# Reshaping a nanobody against a bacterial YdhG-like protein

A phenylalanine sat on a helix of the target, a greasy ring among glutamates and glutamines. This largely helical patch of a bacterial YdhG-like domain-containing protein was the site for a nanobody binder. All structures and binding changes here came from a computational model assessing predicted interfaces, and none was measured.

Target sequence: MMNPKPTSVEEYFSWFPPEIQAKLQQMRETLREALPHAKEVISYSMPAFKTTEVLVYYAAAKKHMGYYPTGSGVSEFKNELSGYVTSKGAIQFPFDQDLPLELISQIAQFRDEEAKLRAELKKKR

Starting nanobody: EVQLVESGGGVVQPGGSLRLSCVASRIGYRLTIVAWYRQTPGNQRDWLATISTGGTTNYADSVKGRFTVSRDNAKNTVYLQMNSLRPEDTALYYCRDRVQDYWGQGTLVTVSS

Predicted complex (target, then binder):
Amino acid sequence: MMNPKPTSVEEYFSWFPPEIQAKLQQMRETLREALPHAKEVISYSMPAFKTTEVLVYYAAAKKHMGYYPTGSGVSEFKNELSGYVTSKGAIQFPFDQDLPLELISQIAQFRDEEAKLRAELKKKR
Amino acid sequence: EVQLVESGGGVVQPGGSLRLSCVASRIGYRLTIVAWYRQTPGNQRDWLATISTGGTTNYADSVKGRFTVSRDNAKNTVYLQMNSLRPEDTALYYCRDRVQDYWGQGTLVTVSS
Repeated sequence: MMNPKPTSVEEYFSWFPPEIQAKLQQMRETLREALPHAKEVISYSMPAFKTTEVLVYYAAAKKHMGYYPTGSGVSEFKNELSGYVTSKGAIQFPFDQDLPLELISQIAQFRDEEAKLRAELKKKR
Repeated sequence: EVQLVESGGGVVQPGGSLRLSCVASRIGYRLTIVAWYRQTPGNQRDWLATISTGGTTNYADSVKGRFTVSRDNAKNTVYLQMNSLRPEDTALYYCRDRVQDYWGQGTLVTVSS
């Protein structure tokens, strides 16, 4: 497994075969559309979307796309995620299936709204 | 305190349609990510559908193709259009704002001949 931190999302994608790059590009495009005001960053050595805090991360594993919307993103969408392998803060989307782009988008948008609320509460204190 | 308020429930024959509405009790509170659930006595609430602020939707397999969630942001209202209703759709229907965890009291839908 690679240990070095990539310098960009594009460098990270380049580490993978074309079919995995296509899945990574689907993730990226879906998340860009869902999170139009978030900045793309590299965090924990993987692509991520950030506003006042990191909202979601994603990374390719051997047989699945890993999606990391934090614990609240997983627990809140437990019912929608019942067909996928999940753990605290992590979701696996197998590469042999289509990515659930609407669900990926909704989880990201939940995290965006949660982060906005948290930021507003801090300002009013 | 914010409470959500469902309306539009009632009695309908199999094959019929109903449209449920979900609003917030407080003027000025904007609904964010809203989901619909239903519950029969003695059972857990079942998730049915979610709509994000920008209109992205997702549905449980049991209602996909029959139910449509939508929103009118100018009226701060979320709707659940239920078509091709079946007796097994009989339940108490709730809306919920998923970000702040506000619920409604529920509206009863009865599908019987």

Numbering ran sequentially along each chain, not by an antibody scheme. At the start, the binder's CDR1 loop lay against that ring, target Phe110, and nearby Glu113. CDR2 met target Glu102, Gln106 and Gln109, while CDR3 stretched from Glu76 and Glu80 to Leu117. Each variant was compared with the parent, the best design up to that point.

## 1. Binder positions 51 and 99

With asparagine in place of Ile51 and phenylalanine in place of Val99, the complex was predicted to form far less readily. No reliable pose emerged, and the parent stayed. Ile51 had only grazed target Gln106, while Val99 had packed against Phe110 and Glu113. A ring may have crowded that spot, or asparagine may have unsettled CDR2.

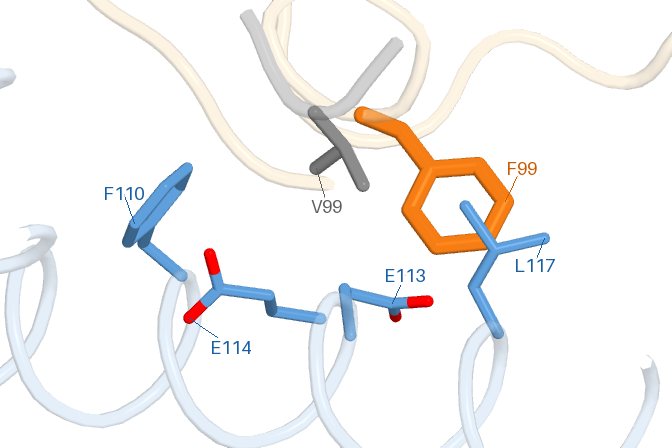
Phenylalanine in place of Val99, overlaid on the parent's pose near Phe110 and Glu113, with the old side chain gray, the new one orange and target residues blue. These views use one predicted model apiece and draw its polar contacts as dashes; the discussion ignores those that don't recur across predictions.

## 2. Binder position 101

Relative to the parent, lysine in place of Asp101 was expected to bind far better. The aspartate had made no lasting contact, whereas lysine formed a salt bridge with target Glu76. Binder Val99 also reached target Glu114, while binder Gln100 left Leu117. Reversing the charge probably suited this acidic surface, and the variant became the parent.

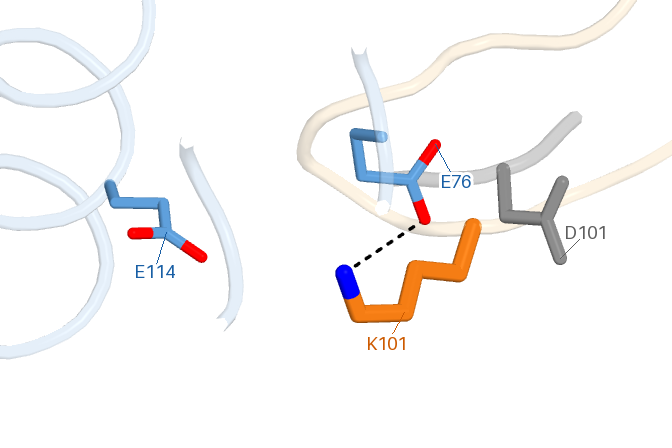
Lysine in place of Asp101, with target Glu76 and Glu114.

## 3. Binder positions 33 and 98

When tyrosine went in place of Ile33 and asparagine in place of Arg98, predicted affinity fell sharply. The variant had no trustworthy pose and was dropped. Ile33 had rested against target Gln109 and Phe110. Arg98 had touched Phe110, hydrogen-bonded to the Glu76 backbone and paired with Glu80. Short, neutral asparagine could not form that salt bridge, though tyrosine's bulk may also have mattered.

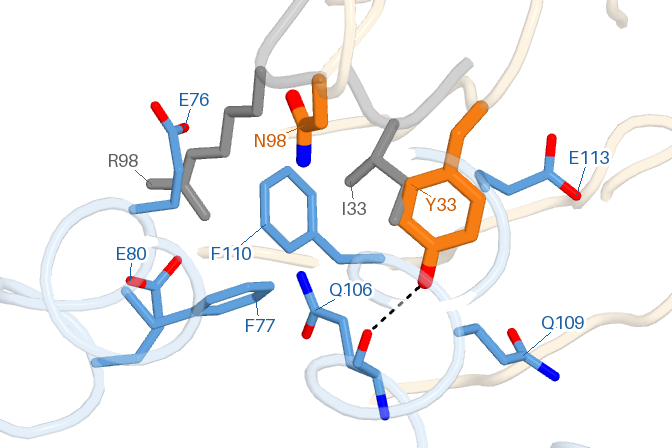
Tyrosine in place of Ile33 and asparagine in place of Arg98, with target Glu76, Glu80 and Phe110.

## 4. Binder positions 54 and 98

Given arginine in place of Gly54 and lysine in place of Arg98, the variant outperformed the parent in predicted binding. Where glycine had made no stable contact, Arg54 reached a target loop at Pro36 and hydrogen-bonded to the Ala34 backbone. Lys98 kept the arginine's contacts, adding a salt bridge to target Glu76 and packing against Phe77. Either swap could have helped, and both were carried forward.

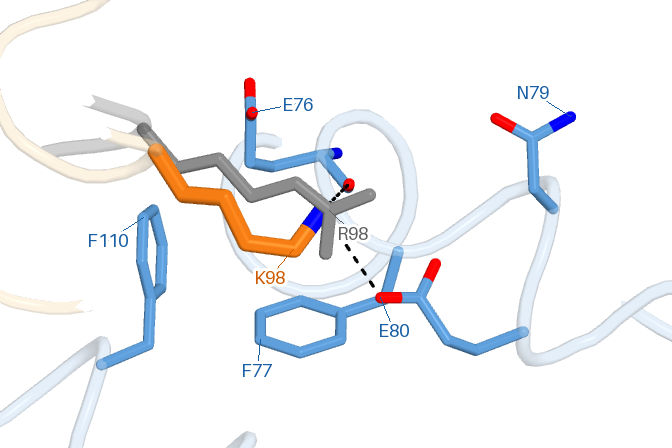
Lysine in place of Arg98, with target Glu76, Phe77, Glu80 and Phe110.

## 5. Binder positions 51 and 56

As modelled, leucine in place of both Ile51 and Thr56 was a loss for binding. Position 51 still only brushed target Gln106. Leu56 kept the backbone hydrogen bond to Gln106 and shifted its packing from Glu102 to Ser105. These small differences did not explain the loss, and the parent stayed.

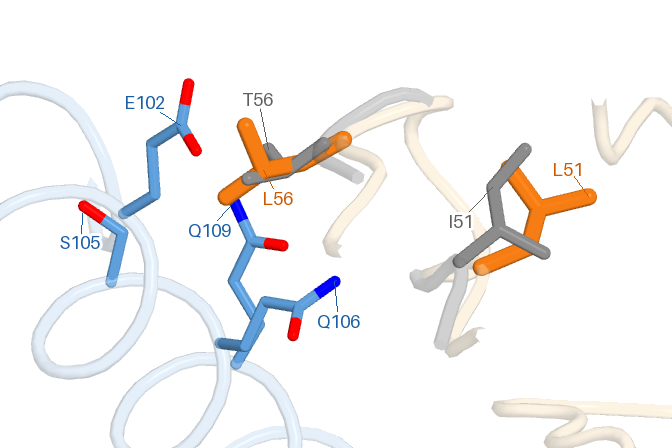
Leucine in place of Ile51 and Thr56, with target Glu102, Ser105 and Gln106.

## 6. Binder positions 30 and 52

With lysine in place of Arg30 and threonine in place of Ser52, the modelled complex formed more readily. Neither residue at 30 held a contact. Thr52 preserved serine's hydrogen bond to target Gln109 and added packing against Gln106 and Gln109, plausibly through its extra methyl group. Binder Thr56 gained a hydrogen bond to Gln109 but left Glu102. The swaps were not separated, and both entered the new parent.

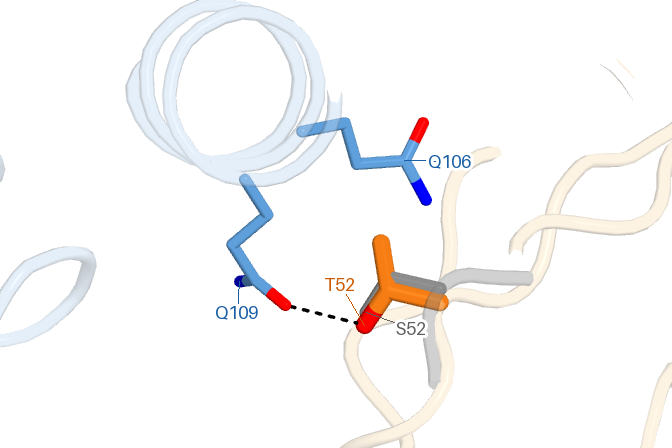
Threonine in place of Ser52, with target Gln106 and Gln109.

## 7. Binder position 56

Compared with the parent, valine in place of Thr56 was predicted to bind about the same. Similar in shape but lacking a hydroxyl, valine lost the hydrogen bond to target Gln109, kept the backbone bond to Gln106 and touched Glu102. Binder Arg54 traded its Ala34 bond for packing against Gln109. The hydroxyl therefore seemed dispensable, although the parent was retained.

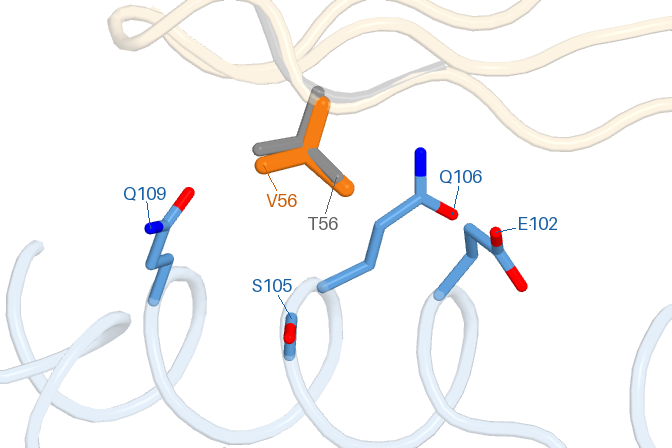
Valine in place of Thr56, with target Glu102, Gln106 and Gln109.

## 8. Binder positions 33 and 50

When phenylalanine went in place of Ile33 and isoleucine in place of Thr50, computed affinity dropped steeply. Phe33 added target Glu113 to its packing partners. Ile50 touched Phe77 but gave up threonine's hydrogen bonds to Glu80 and Gln106. Binder Thr52 and Thr53 also lost their bonds to target Gln109 and Glu113. The added bulk apparently disturbed a polar network, and neither swap was kept.

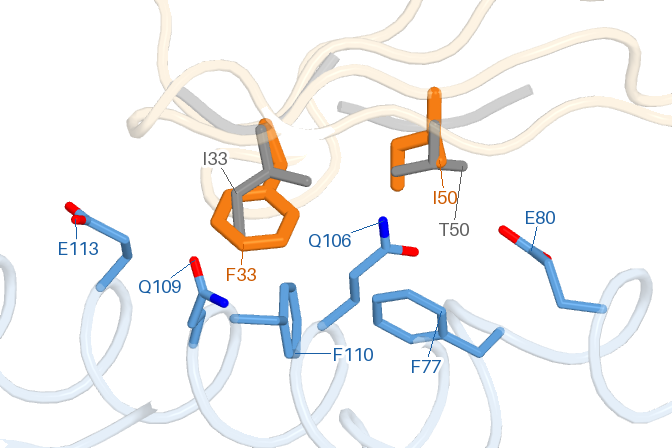
Phenylalanine in place of Ile33 and isoleucine in place of Thr50, with target Phe77, Glu80 and Phe110.

## 9. Binder positions 52 and 98

Against a variant with leucine in place of Thr52 and aspartate in place of Lys98, the parent remained by far the better predicted binder. The nanobody docked differently, with Leu52 against target Phe110, Glu113 and Leu117 instead of the glutamines. Asp98 lost the salt bridges to Glu76 and Glu80 and sat near the like charge of Glu120. Charge repulsion may have helped displace the binder.

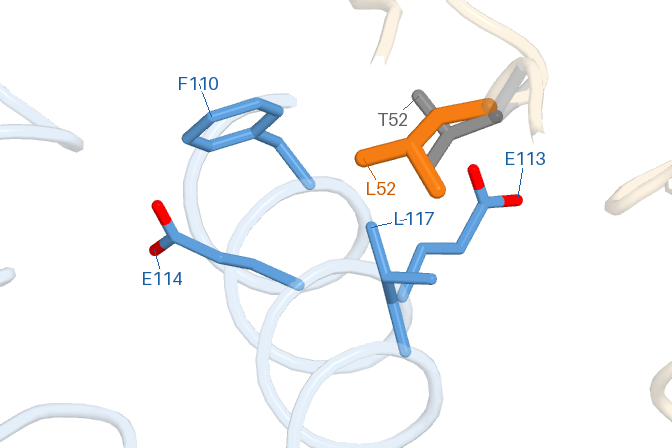
Leucine in place of Thr52, with the parent overlaid on the variant's pose near target Phe110, Glu113 and Leu117.

## 10. Binder positions 54 and 99

In the model, tyrosine in place of Arg54 with arginine in place of Val99 was a large loss for binding. The pose could not be assigned with confidence, and the parent stayed. Arg54 had bonded to the backbone of target Glu33 and Ala34, which tyrosine was unlikely to mimic. Val99 had nestled against Phe110, Glu113 and Glu114, where arginine may have been too large despite its charge.

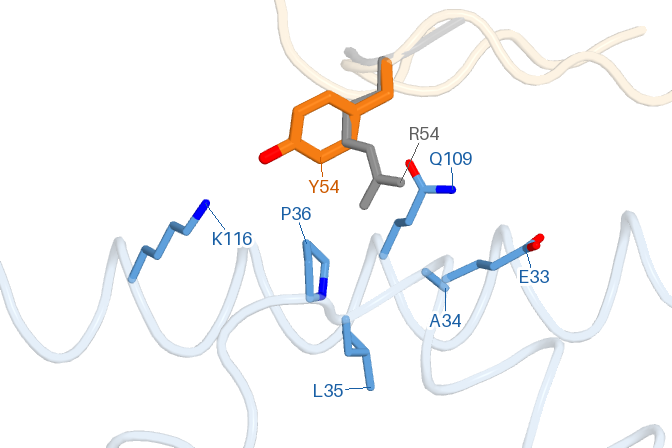
Tyrosine in place of Arg54, overlaid on the parent's pose near target Glu33, Ala34 and Pro36.

## 11. Binder positions 56 and 101

With isoleucine in place of Thr56 and aspartate in place of Lys101, the complex was expected to form much less readily. No credible pose was found, and the variant was discarded. Thr56 had bonded to target Gln106 and Gln109, but valine had been tolerated there. Suspicion fell more on aspartate, which undid the second variant's charge reversal and could not pair with target Glu76.

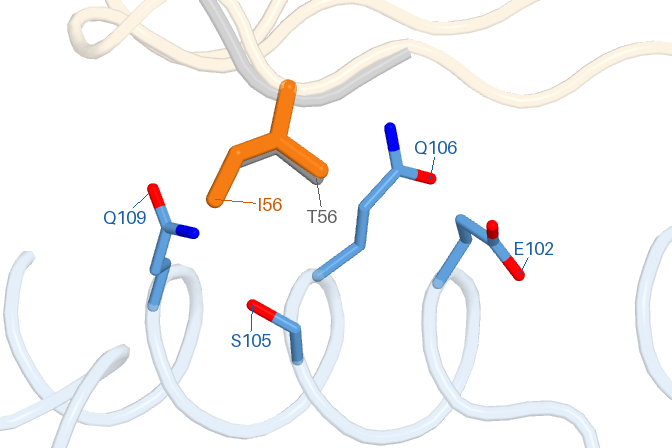
Isoleucine in place of Thr56, overlaid on the parent's pose near target Gln106 and Gln109.

## 12. Binder positions 52 and 57

Relative to the parent, aspartate in place of Thr52 with lysine in place of Thr57 was predicted to bind far worse. Asp52 still lay against target Gln106 and Gln109 but lost the hydrogen bond. Position 57 only skimmed Glu102 and Gln106 either way. Binder Thr53 and Arg54 lost their bonds to target Glu113 and Ala34, suggesting a wider disturbance of CDR2. The parent stayed.

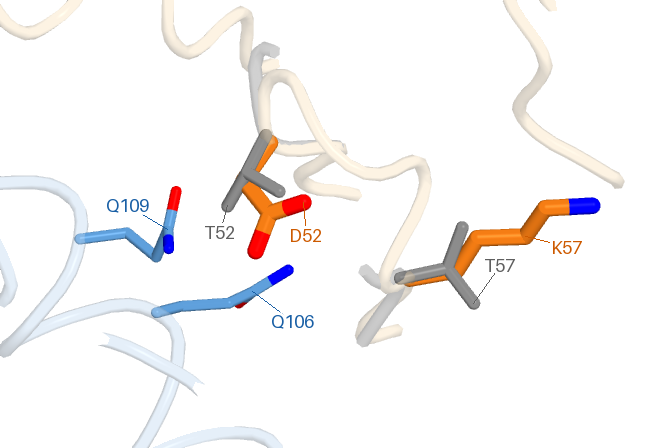
Aspartate in place of Thr52 and lysine in place of Thr57, with target Gln106 and Gln109.

## 13. Binder positions 53 and 96

When leucine went in place of Thr53 and lysine in place of Arg96, predicted affinity roughly held. Leu53 lost the hydrogen bond to target Glu113, and binder Lys98 slipped off Phe110. Lys96 maintained the salt bridge to target Glu76, so either positive side chain seemed adequate there. The parent was unchanged.

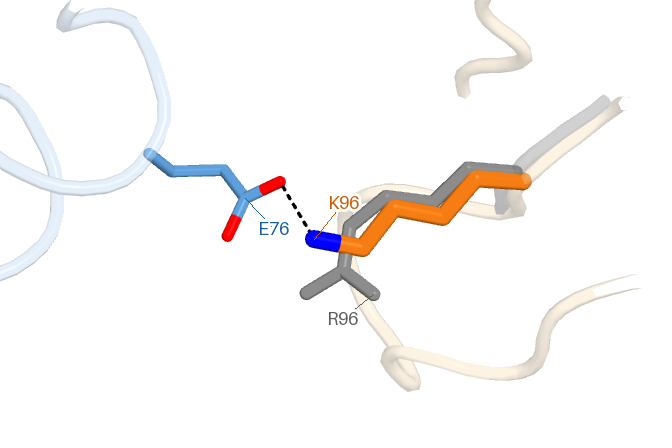
Lysine in place of Arg96, with target Glu76.

## 14. Binder positions 50 and 52

Faced with asparagine in place of Thr50 and histidine in place of Thr52, the parent stayed far ahead in computed binding. Asn50 still hydrogen-bonded to target Glu80 but left Gln106, while His52 bonded to Gln106 and left Gln109. Binder Arg54 lost its bonds to the target backbone. Polarity alone seemed insufficient, and threonine's compact shape probably mattered too.

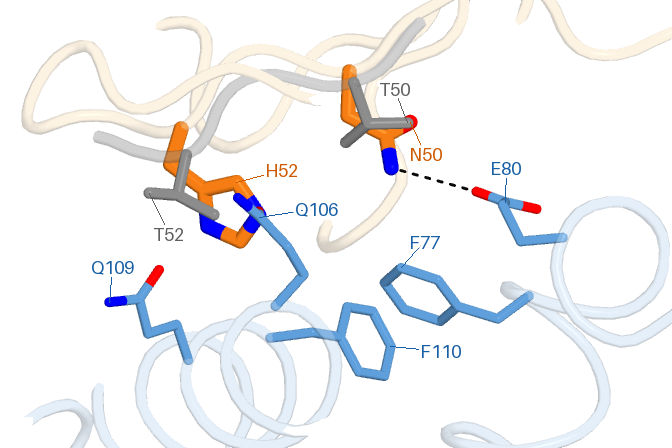
Asparagine in place of Thr50 and histidine in place of Thr52, with target Glu80, Gln106 and Gln109.

## 15. Binder positions 51 and 98

By prediction, threonine in place of Ile51 with tryptophan in place of Lys98 was a major setback for binding. The model settled on no dependable pose, and the parent stayed. Ile51 had hardly met the target, but Lys98 had bridged Glu76 and Glu80 while lying against Phe77 and Phe110. A bulky, neutral ring could not replace those charge pairs, though the swap at 51 may have contributed.

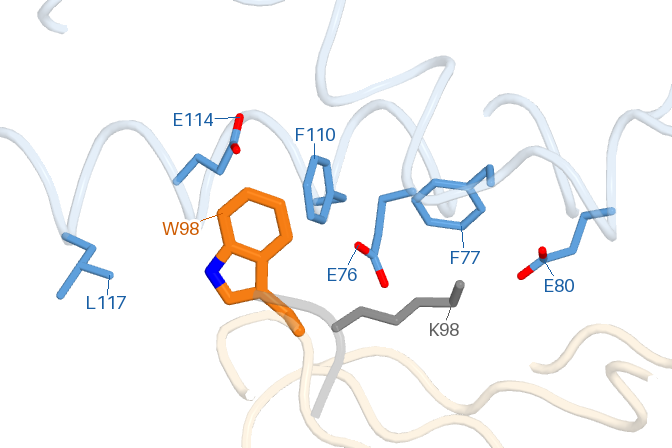
Tryptophan in place of Lys98, overlaid on the parent's pose near target Glu76, Glu80 and Phe110.

## 16. Binder positions 51 and 52

With valine in place of Ile51 and glycine in place of Thr52, the predicted complex formed less readily. Val51 made no lasting contact, and Gly52 left target Gln109, only grazing Gln106. Binder Thr53, Arg54 and Thr56 each lost hydrogen bonding, perhaps because glycine loosened the loop. Neither swap was kept.

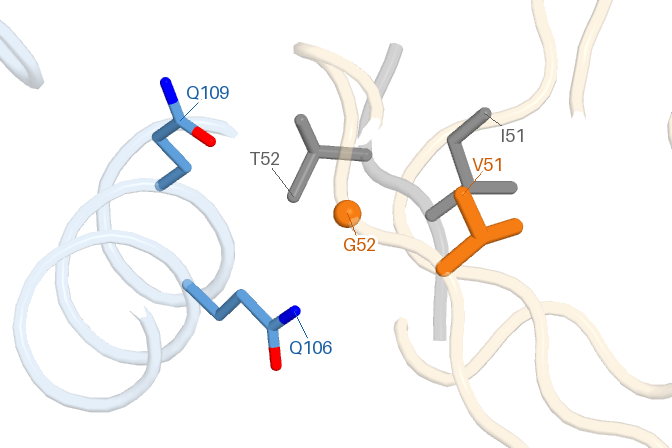
Valine in place of Ile51 and glycine in place of Thr52, with target Gln106 and Gln109.

## 17. Binder positions 52 and 58

Compared with the parent, valine in place of Thr52 with serine in place of Asn58 was expected to bind worse. Val52 still touched target Gln106 but lost Gln109, and binder Thr50 lost Gln106. Ser58 bonded to Gln106, which asparagine had only brushed, and binder Arg54 bonded to Gln109. These gains apparently did not offset the missing hydroxyl at 52, and the parent stayed.

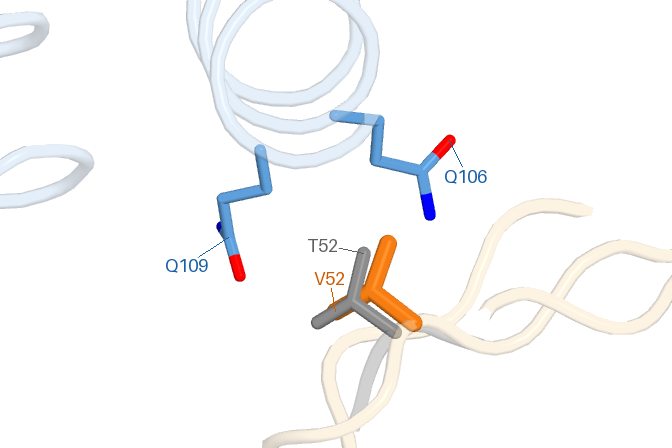
Valine in place of Thr52, with target Gln106 and Gln109.

## 18. Binder position 50

When alanine went in place of Thr50, modelled affinity fell. The backbone hydrogen bond to target Gln106 survived, but packing there and the bond to Glu80 disappeared. Farther away, binder Arg54 lost its bonds to the target backbone and binder Lys101 its salt bridge. This lone swap suggested that the threonine side chain helped seat the whole interface, and it was not adopted.

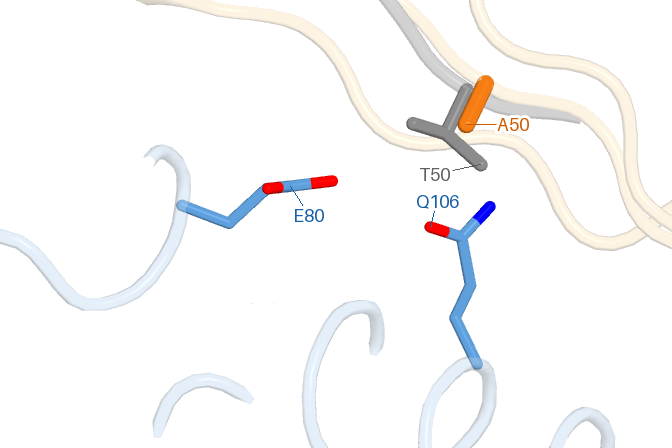
Alanine in place of Thr50, with target Glu80 and Gln106.

## 19. Binder positions 50 and 98

Set beside valine in place of Thr50 and tyrosine in place of Lys98, the parent remained much the stronger predicted binder. The variant yielded no convincing pose. Both original residues had engaged target Glu80, and the swaps removed the hydroxyl and the positive charge suited to it, along with lysine's salt bridge to Glu76.

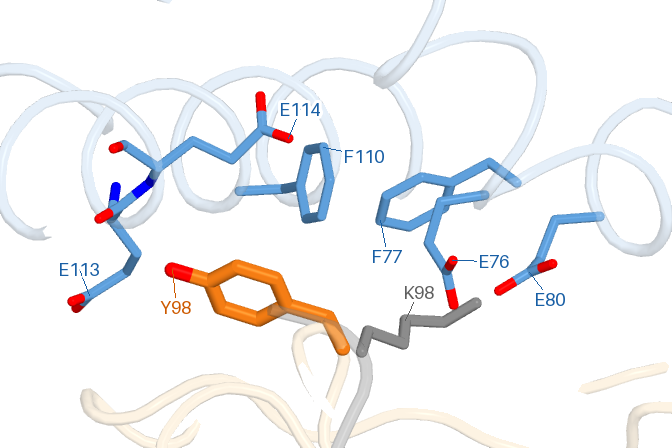
Tyrosine in place of Lys98, overlaid on the parent's pose near target Glu76, Glu80 and Phe110.

## What the target wanted

The best design was the sixth variant, carrying Lys30, Thr52, Arg54, Lys98 and Lys101. Its interface was modelled confidently, and it was predicted to bind far better than the start.

Final nanobody: EVQLVESGGGVVQPGGSLRLSCVASRIGYKLTIVAWYRQTPGNQRDWLATITTRGTTNYADSVKGRFTVSRDNAKNTVYLQMNSLRPEDTALYYCRDKVQKYWGQGTLVTVSS

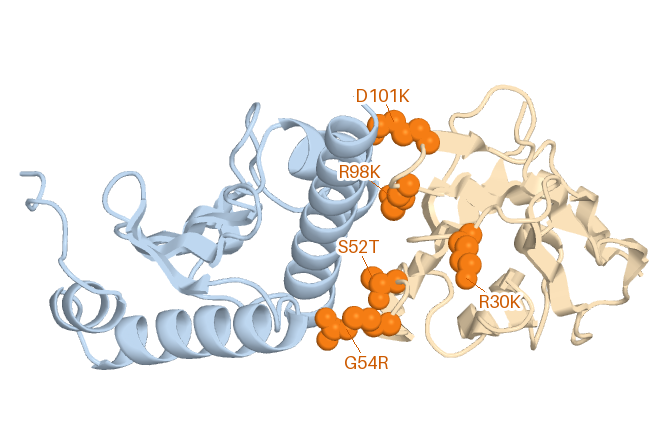
The final complex, with the target pale blue, the binder pale orange and side chains differing from the start as orange spheres.

The predictions favored positive charge in CDR3, with binder positions 96, 98 and 101 converging on target Glu76 and position 98 also reaching Glu80. Lysine at 101 was the only gain traced to a single swap. In CDR2 they favored compact threonines, with Thr50 joining framework Trp47 at target Glu80 and Thr52 meeting Gln106 and Gln109. Binder Arg54 extended the interface to the backbone of target Glu33 and Ala34, while Ile33 and Val99 gave modest aliphatic cover to target Phe110. Binder positions 53 and 56 tolerated leucine and valine, respectively.

The predictions disfavored aspartate at binder position 101 and stripping Thr50 down to alanine. On the weaker evidence of paired swaps, they also argued against losing the positive charge at 98, enlarging 33 or 99, replacing Ile51, and putting bulk, charge or a side chain without a hydroxyl at 52.